Designing a minibinder for the DUF4878 domain-containing protein of Profundicola chukchiensis

Target sequence: MLKKSLFIGCLSLLIYSCSSPKNVAQEFLEAMNSSQFETAMSLVTEDSQGVLYSIINQQTSEIPPVKVEVKACADLDNSNEAVTCLYVISNDVGENFEKRIKLIKENNQWKVDLTDL

Starting binder sequence: NLLRLWEKLQELAKEGKIDFKSPKNEEEFYEQLKKAYDFSEDGFTPEEIKEVVKMNFKYRGKFYEFFGYPPQ

Computed backbone of the complex, before any changes:
């Protein structure tokens, strides 16, 4: 009984690794926007984790409420190993700002890459 | 080992023993860290501490750049 439950848990981990780069970028930006920094930390490359800690530690004030939507991701070099995603930030007064975020594959999972900042 | 160091710094900041924002420069922050805790007892090297100190100043204001606002 207990061994069967443990076996089922292992299979679930294998399925989780298939998130698209668009979805990873969206989840990361939403986590940052809502101060879910443990979630944000799980979505960046290993080499980006120190960078992300240093960014988070400099937060000094509340962010105004914004909406974030990742629009599209494009291959950076035709390798299918790196993409740049375009996202739009919208505030309560109707202003929109376009930004770009880079992702790369790490262990066959898409992760945000902050090492080029 | 650097990730473990960052996690230790988060603990010290939560305890009020260090502040990432008050130091004016790298030397001041490095001296703050040395006074707050004996990092050698946890196996951290001076070089690792200095790297974190450099990063603390390198990425100031980047949080707000994700969302289209100027640095605070």
């Amino acid at each position: 009984m207990l061994k069967k439950s443990l076996f089922i848990g292992c299979l679930s981990l294998l399925i989780y690794s298939c998130s698209s780069p668009k979805n990873v970028a969206q989840e990361f930006l939403e986590a940052m926007n809502s101060s879910q920094f443990e979630t944000a930390m799980s979505l960046v490359t290993e080499d980006s984790q120190g960078v992300l800690y240093s960014i988070i530690n400099q937060q000094t004030s509340e962010i105004p409420p914004v909406k974030v939507e990742v629009k599209a991701c494009a291959d950076l070099d035709n390798s299918n190993e790196a993409v740049t995603c375009l996202y739009v930030i919208s505030n309560d007064v109707g202003e929109n700002f376009e930004k770009r975020i880079k992702l790369i594959k790490e262990n066959n999972q898409w992760k945000v890459d902050l090492t080029d900042l | 080992n650097l990730l473990r160091l960052w996690e230790k710094l988060q603990e010290l900041a939560k305890e009020g023993k260090i502040d990432f924002k008050s130091p004016k420069n790298e030397e001041e922050f490095y001296e703050q860290l040395k006074k707050a805790y004996d990092f050698s007892e946890d196996g951290f090297t001076p070089e690792e501490i200095k790297e974190v100190v450099k990063m603390n100043f390198k990425y100031r204001g980047k949080f707000y750049e994700f969302f289209g606002y100027p640095p605070q």

All structures and outcomes here are computed predictions, and none has been confirmed by experiment.

1. Does F63->A compromise the binder's recognition of the target? Yes, predicted recognition suffers. In the starting design, which is our first template, F63 in helix 4 lies against the target's M32, F37, I55, Q59 and I63. Alanine only grazes target I55. Binder M55 gains a backbone hydrogen bond to target S54, but that apparently cannot make up for leaving a largely hydrophobic patch uncovered.

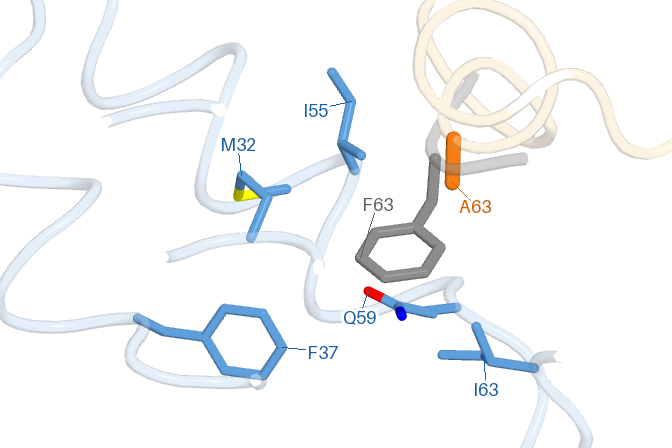
F63->A beside target M32, F37, I55, Q59 and I63, with the old side chain in gray, the new one in orange and target residues in blue. Each close-up shows one of several predicted models, with close polar atoms joined by dashes; the discussion ignores those that don't recur across predictions.

2. With F63->H, would you expect a stronger or weaker binder? Weaker, by prediction. Histidine touches and hydrogen-bonds to target Q59, but gives up phenylalanine's contacts with target M32, F37, I55 and I63. A ring alone seems insufficient here: the patch probably needs a large, nonpolar side chain.

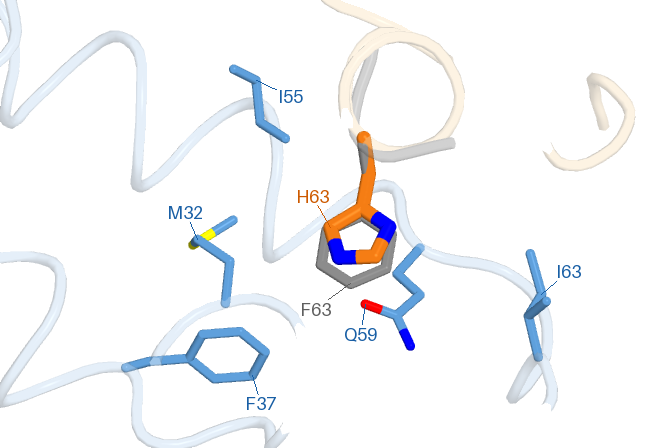
F63->H beside target M32, F37, I55, Q59 and I63.

3. Would you agree that the F20->T variant binds better than the template? Disagree; it is predicted to bind far worse. Binder F20 sits in the loop after helix 1 and rests against target N57. With threonine, the binder cannot be placed on the target with confidence. The contact with N57 hardly explains so large an effect, so the ring may also help hold the loop in shape.

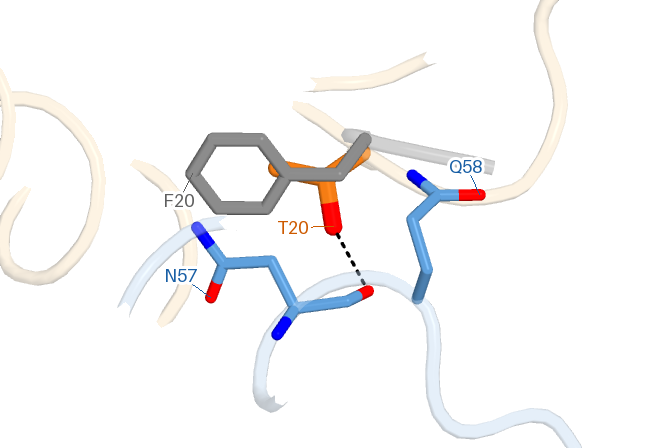
F20->T beside target N57 and Q58.

4. Had Y59->M and F67->K been made together, would the binder hold the target more firmly? No, less firmly in the model. In helix 3, methionine keeps the tyrosine's contacts with target V51 and S54 and adds I55 and L117. In helix 4, F67 lies against target M32, N33, I63 and I89, whereas lysine touches I63 and hydrogen-bonds to the backbone of M32 and N33. Hydrogen bonds from binder R60 to target Q58 and from the binder F66 backbone to target Y87 also disappear. A charge may suit this greasy site poorly, but neither mutation is tested alone.

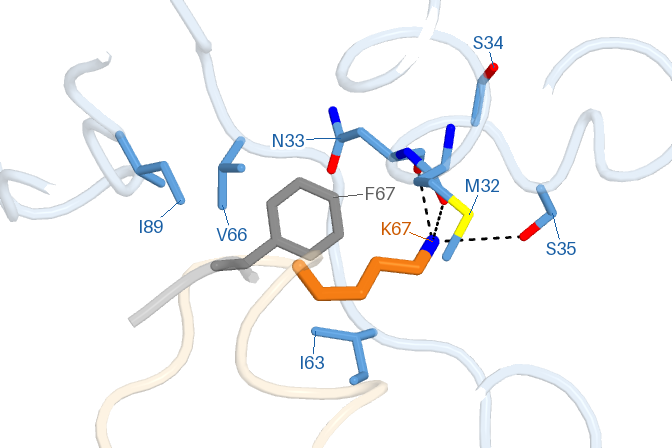
F67->K beside target M32, N33, S34, S35, I63, V66 and I89.

5. Does F20->D compromise recognition of the target? Yes, the prediction is much poorer. The loop's phenylalanine, which meets target N57, gives way to a short, charged side chain, and again no reliable binding arrangement emerges. Together, threonine and aspartate suggest that this position needs bulk or hydrophobicity.

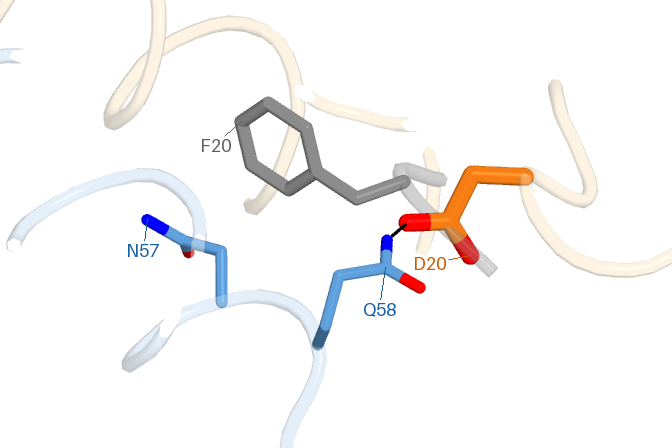
F20->D beside target N57 and Q58.

6. If E7->P and K35->N were made, would you call the result a stronger or weaker binder? Stronger, as modelled. In helix 1, E7 only brushes target Y53, while proline settles against it, plausibly offering the aromatic ring a better nonpolar surface. Binder position 35, in helix 2, makes no lasting target contact as either residue, and binder K21 loses its hydrogen bond to the backbone of target Q59. The proline contact is a possible explanation, though the mutations are not separated. Both enter the template.

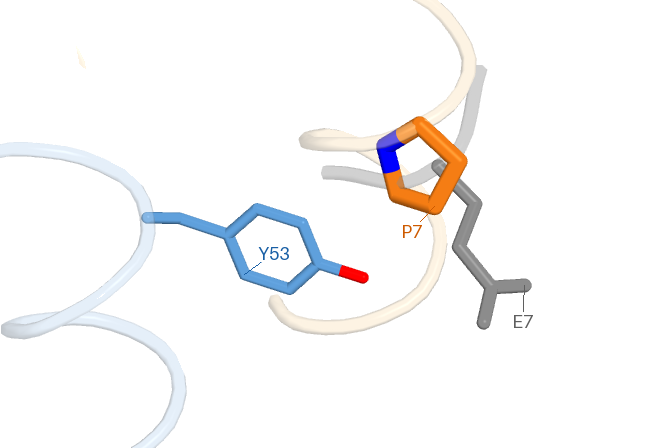
E7->P beside target Y53.

7. The variant with D42->L and M55->N binds better than the template: agree or disagree? Disagree; its computed binding is far worse. Binder loop position 42 has no consistent target contact before or after. M55, in helix 3, covers target G50 and V51, while the shorter, polar asparagine just skims S54. Binder Y59 gains target I55, but P7 loses target Y53. Uncovering G50 and V51 probably contributes, although D42->L could matter indirectly.

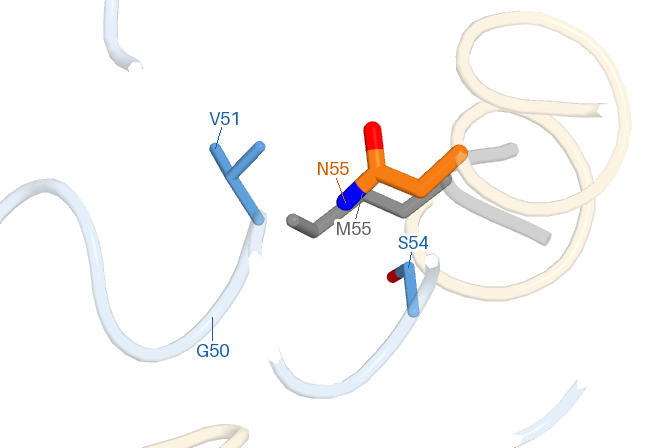
M55->N beside target G50, V51 and S54.

8. With Q10->Y and M55->N, would the binder hold on more firmly? No, it is predicted to hold far less firmly. Binder Q10, in helix 1, leans on target Y53 and hydrogen-bonds to N57, while M55 covers target G50 and V51. The double mutant has no dependable modelled position on the target. Both sets of contacts are at stake, so the loss cannot be assigned to either mutation.

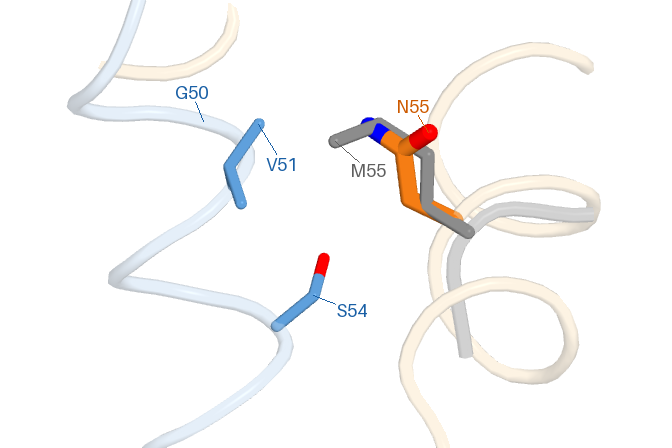
M55->N beside target G50, V51 and S54.

9. Do K62->M and F67->L together compromise recognition? Yes, modelled recognition declines. Both lie in the binder's helix 4. Methionine keeps the lysine's contact with target I55 and adds L117. Leucine keeps the phenylalanine's contacts with target M32 and N33, but not V66 or I89, and binder Y69 picks up target N91. With contacts both gained and lost, this trial cannot say which mutation is responsible.

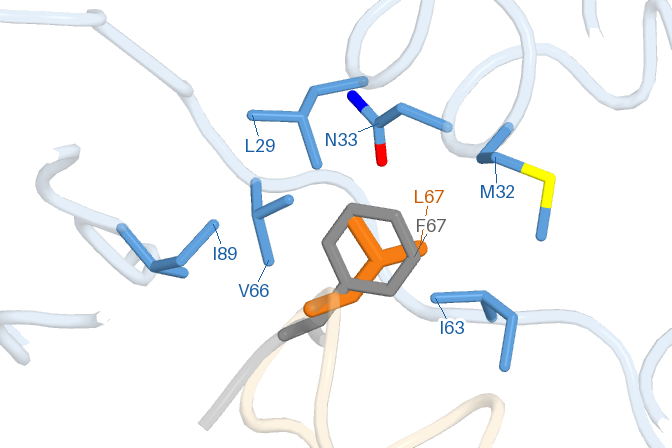
F67->L beside target L29, M32, N33, I63, V66 and I89.

10. Would K21->F with F66->E give a stronger or weaker binder? Much weaker, by prediction. At binder loop position 21, either residue touches target Q58. F66, in helix 4, nestles among target F28, M32, I55 and L114. Glutamate keeps the backbone hydrogen bond to target Y87 but trades that hydrophobic cluster for a contact with L117. Neighboring binder F67 also shifts from target N33 and I89 to F28. Bringing a charge to the cluster is the likely cost, though it is not isolated.

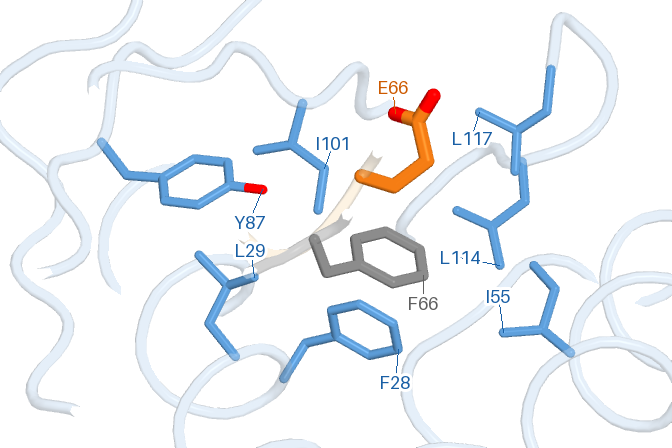
F66->E beside target F28, L29, I55, Y87, I101, L114 and L117.

11. Would you agree that K21->L with Y69->L binds better than the template? Agree, it is predicted to bind better. Leucine 21 keeps the lysine's contact with target Q58 and also reaches T60. In the binder's final loop, Y69 lies along target I63, P64 and V66, whereas leucine only grazes I63 and P64. Elsewhere, binder Q10 draws against target N57 and Y64 against target Q59, while binder W6, R60 and F67 each lose some contact. These mixed changes do not clearly explain the gain. Both mutations are carried forward.

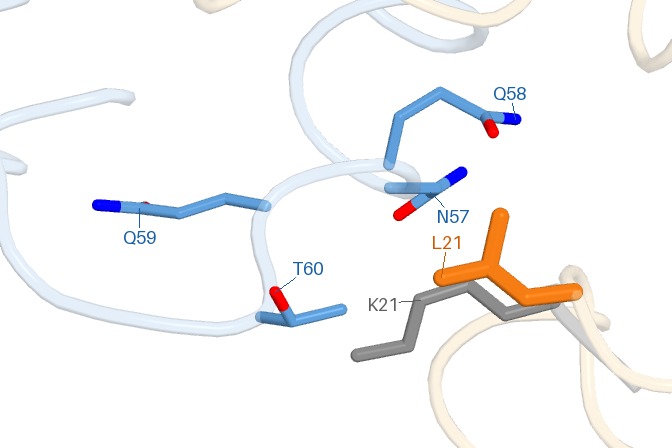
K21->L beside target N57, Q58, Q59 and T60.

12. Had M55->N and F67->L been made, would the binder grip the target more firmly? No, far less firmly in the model. Asparagine leaves methionine's place on target G50 and V51 and only brushes S54 and Q58. Leucine retains target N33 and I63 but loses the phenylalanine's contacts with M32 and V68. Binder P7 also leaves target Y53, and binder Y64 loses its hydrogen bond to the backbone of target S61. The interface seems to loosen well beyond the mutated sites.

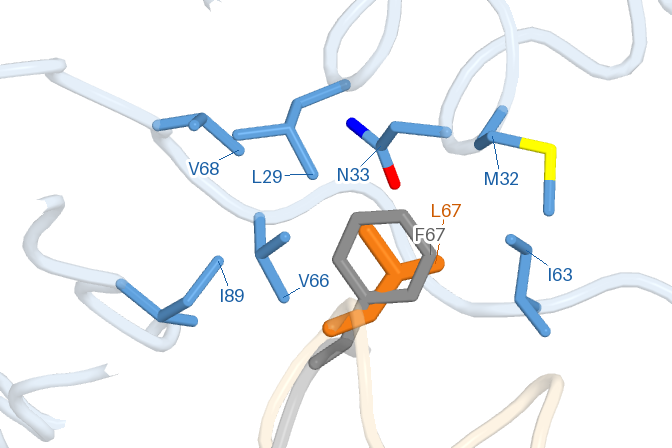
F67->L beside target L29, M32, N33, I63, V66, V68 and I89.

13. Does M55->N alone compromise recognition? Yes, predicted recognition falls, though less than in trial 12. Again asparagine uncovers target G50 and V51 and merely skims S54 and Q58, and binder P7 loses target Y53. This isolates a cost of the mutation. Methionine's long, nonpolar side chain probably suits the exposed helix surface that target G50, having no side chain, leaves open.

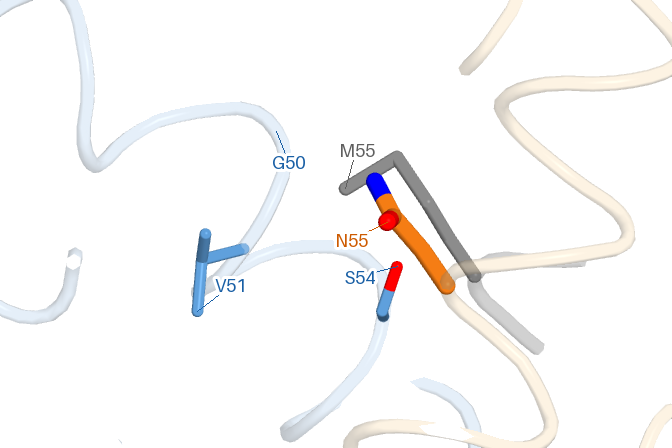
M55->N beside target G50, V51 and S54.

14. If M55->I and F63->I were made, would the binder be stronger or weaker? It is expected to be much weaker. At binder position 55, isoleucine makes a backbone hydrogen bond to target S54 but abandons G50 and V51. At binder position 63, it keeps the phenylalanine's contacts with target M32, I55, Q59 and I63 but misses F37. Helix 1 also rearranges its contacts, and binder F66 loses target M32. Both replacements are hydrophobic, so reach and shape probably matter too, at one or both positions.

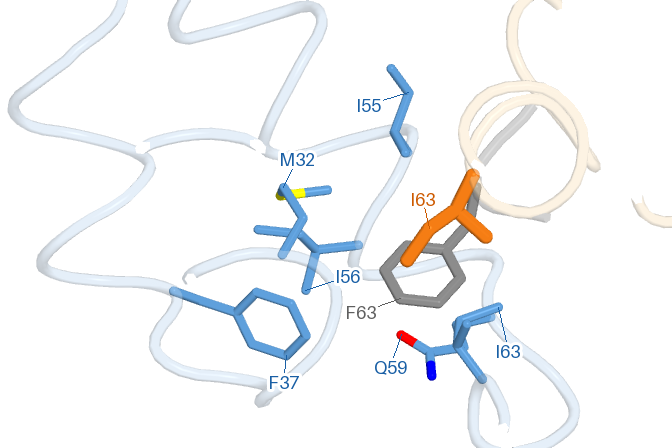
F63->I beside target M32, F37, I55, I56, Q59 and I63.

15. F67->L on its own binds better than the template: agree or disagree? Agree, computed binding improves. Leucine keeps target M32 and I63, gives up N33 and V68, and gains a backbone hydrogen bond to target Y87. Binder W6 regains target G50, R60 regains its hydrogen bond to target Q58, and F63 trades target M32 for I56. The smaller side chain may let helix 4 seat better, but only in some settings: in trials 9 and 12 it accompanies other mutations, lacks the Y87 bond, and the designs rank lower. F67->L joins the template.

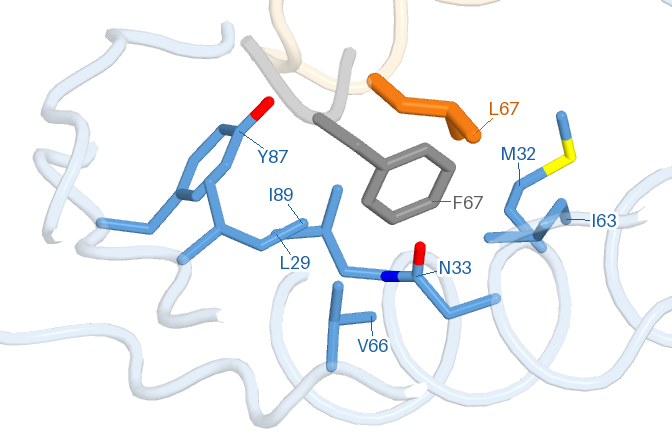
F67->L beside target L29, M32, N33, I63, V66, Y87 and I89.

16. With W6->Y and L69->M, would the binder hold the target more firmly? No, its predicted hold is far weaker. In helix 1, W6 spans target G50, Y53 and S54. Tyrosine keeps G50 and Y53 but meets S54 through a hydrogen bond. In this template, binder L69 lies against target P64, V66 and I89, while methionine only brushes target K99. Binder N56 also loses a hydrogen bond to target Q58. Reduced nonpolar coverage at either site could be responsible.

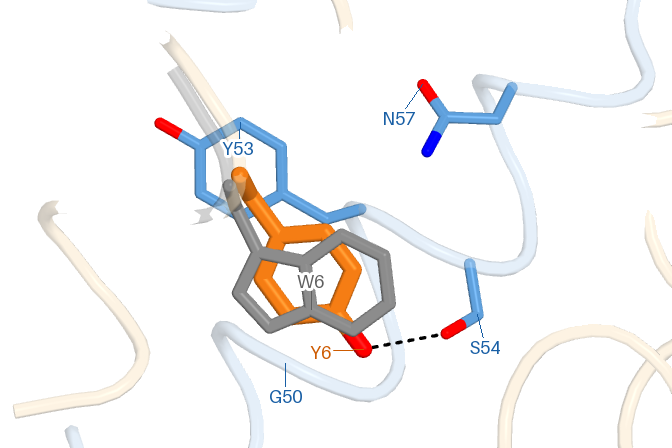
W6->Y beside target G50, Y53, S54 and N57.

The best design overall comes from trial 15 and carries E7->P, K21->L, K35->N, F67->L and Y69->L. It is predicted to bind far better than the starting design, with a confidently modelled interface.

Final binder sequence: NLLRLWPKLQELAKEGKIDFLSPKNEEEFYEQLKNAYDFSEDGFTPEEIKEVVKMNFKYRGKFYEFLGLPPQ

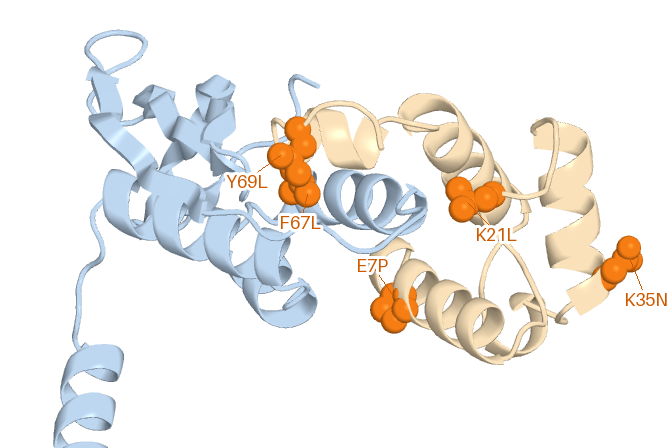
The final complex, with the target in pale blue, the binder in pale orange and side chains that differ from the start as orange spheres.

For this target, the predictions favor nonpolar coverage of two neighboring surfaces. One is the helix face bearing target G50, V51, Y53 and S54, met by binder W6, P7, Y59 and M55, whose long, unbranched side chain appears important. The other is the hydrophobic patch around target F28, M32, F37, I55 and I63. It favors phenylalanine at binder position 63, probably also at 66, and in the final setting leucine at 67, whose backbone bonds to target Y87.

At the edges, the predictions favor keeping binder F20, and leucines at 21 and 69 do well as a pair. Polar groups fit where they have partners: binder Q10 with target N57, binder N56 and R60 with target Q58, and binder Y64 with target S61.

The models argue against small polar residues at binder position 20, asparagine at 55, and alanine or histidine at 63. On the weaker evidence of paired mutations, they also disfavor charges at 66 and 67. A new hydrogen bond does not appear to repay lost hydrophobic coverage at position 63, and a mutation from a lower-ranked pair can still be worth testing alone.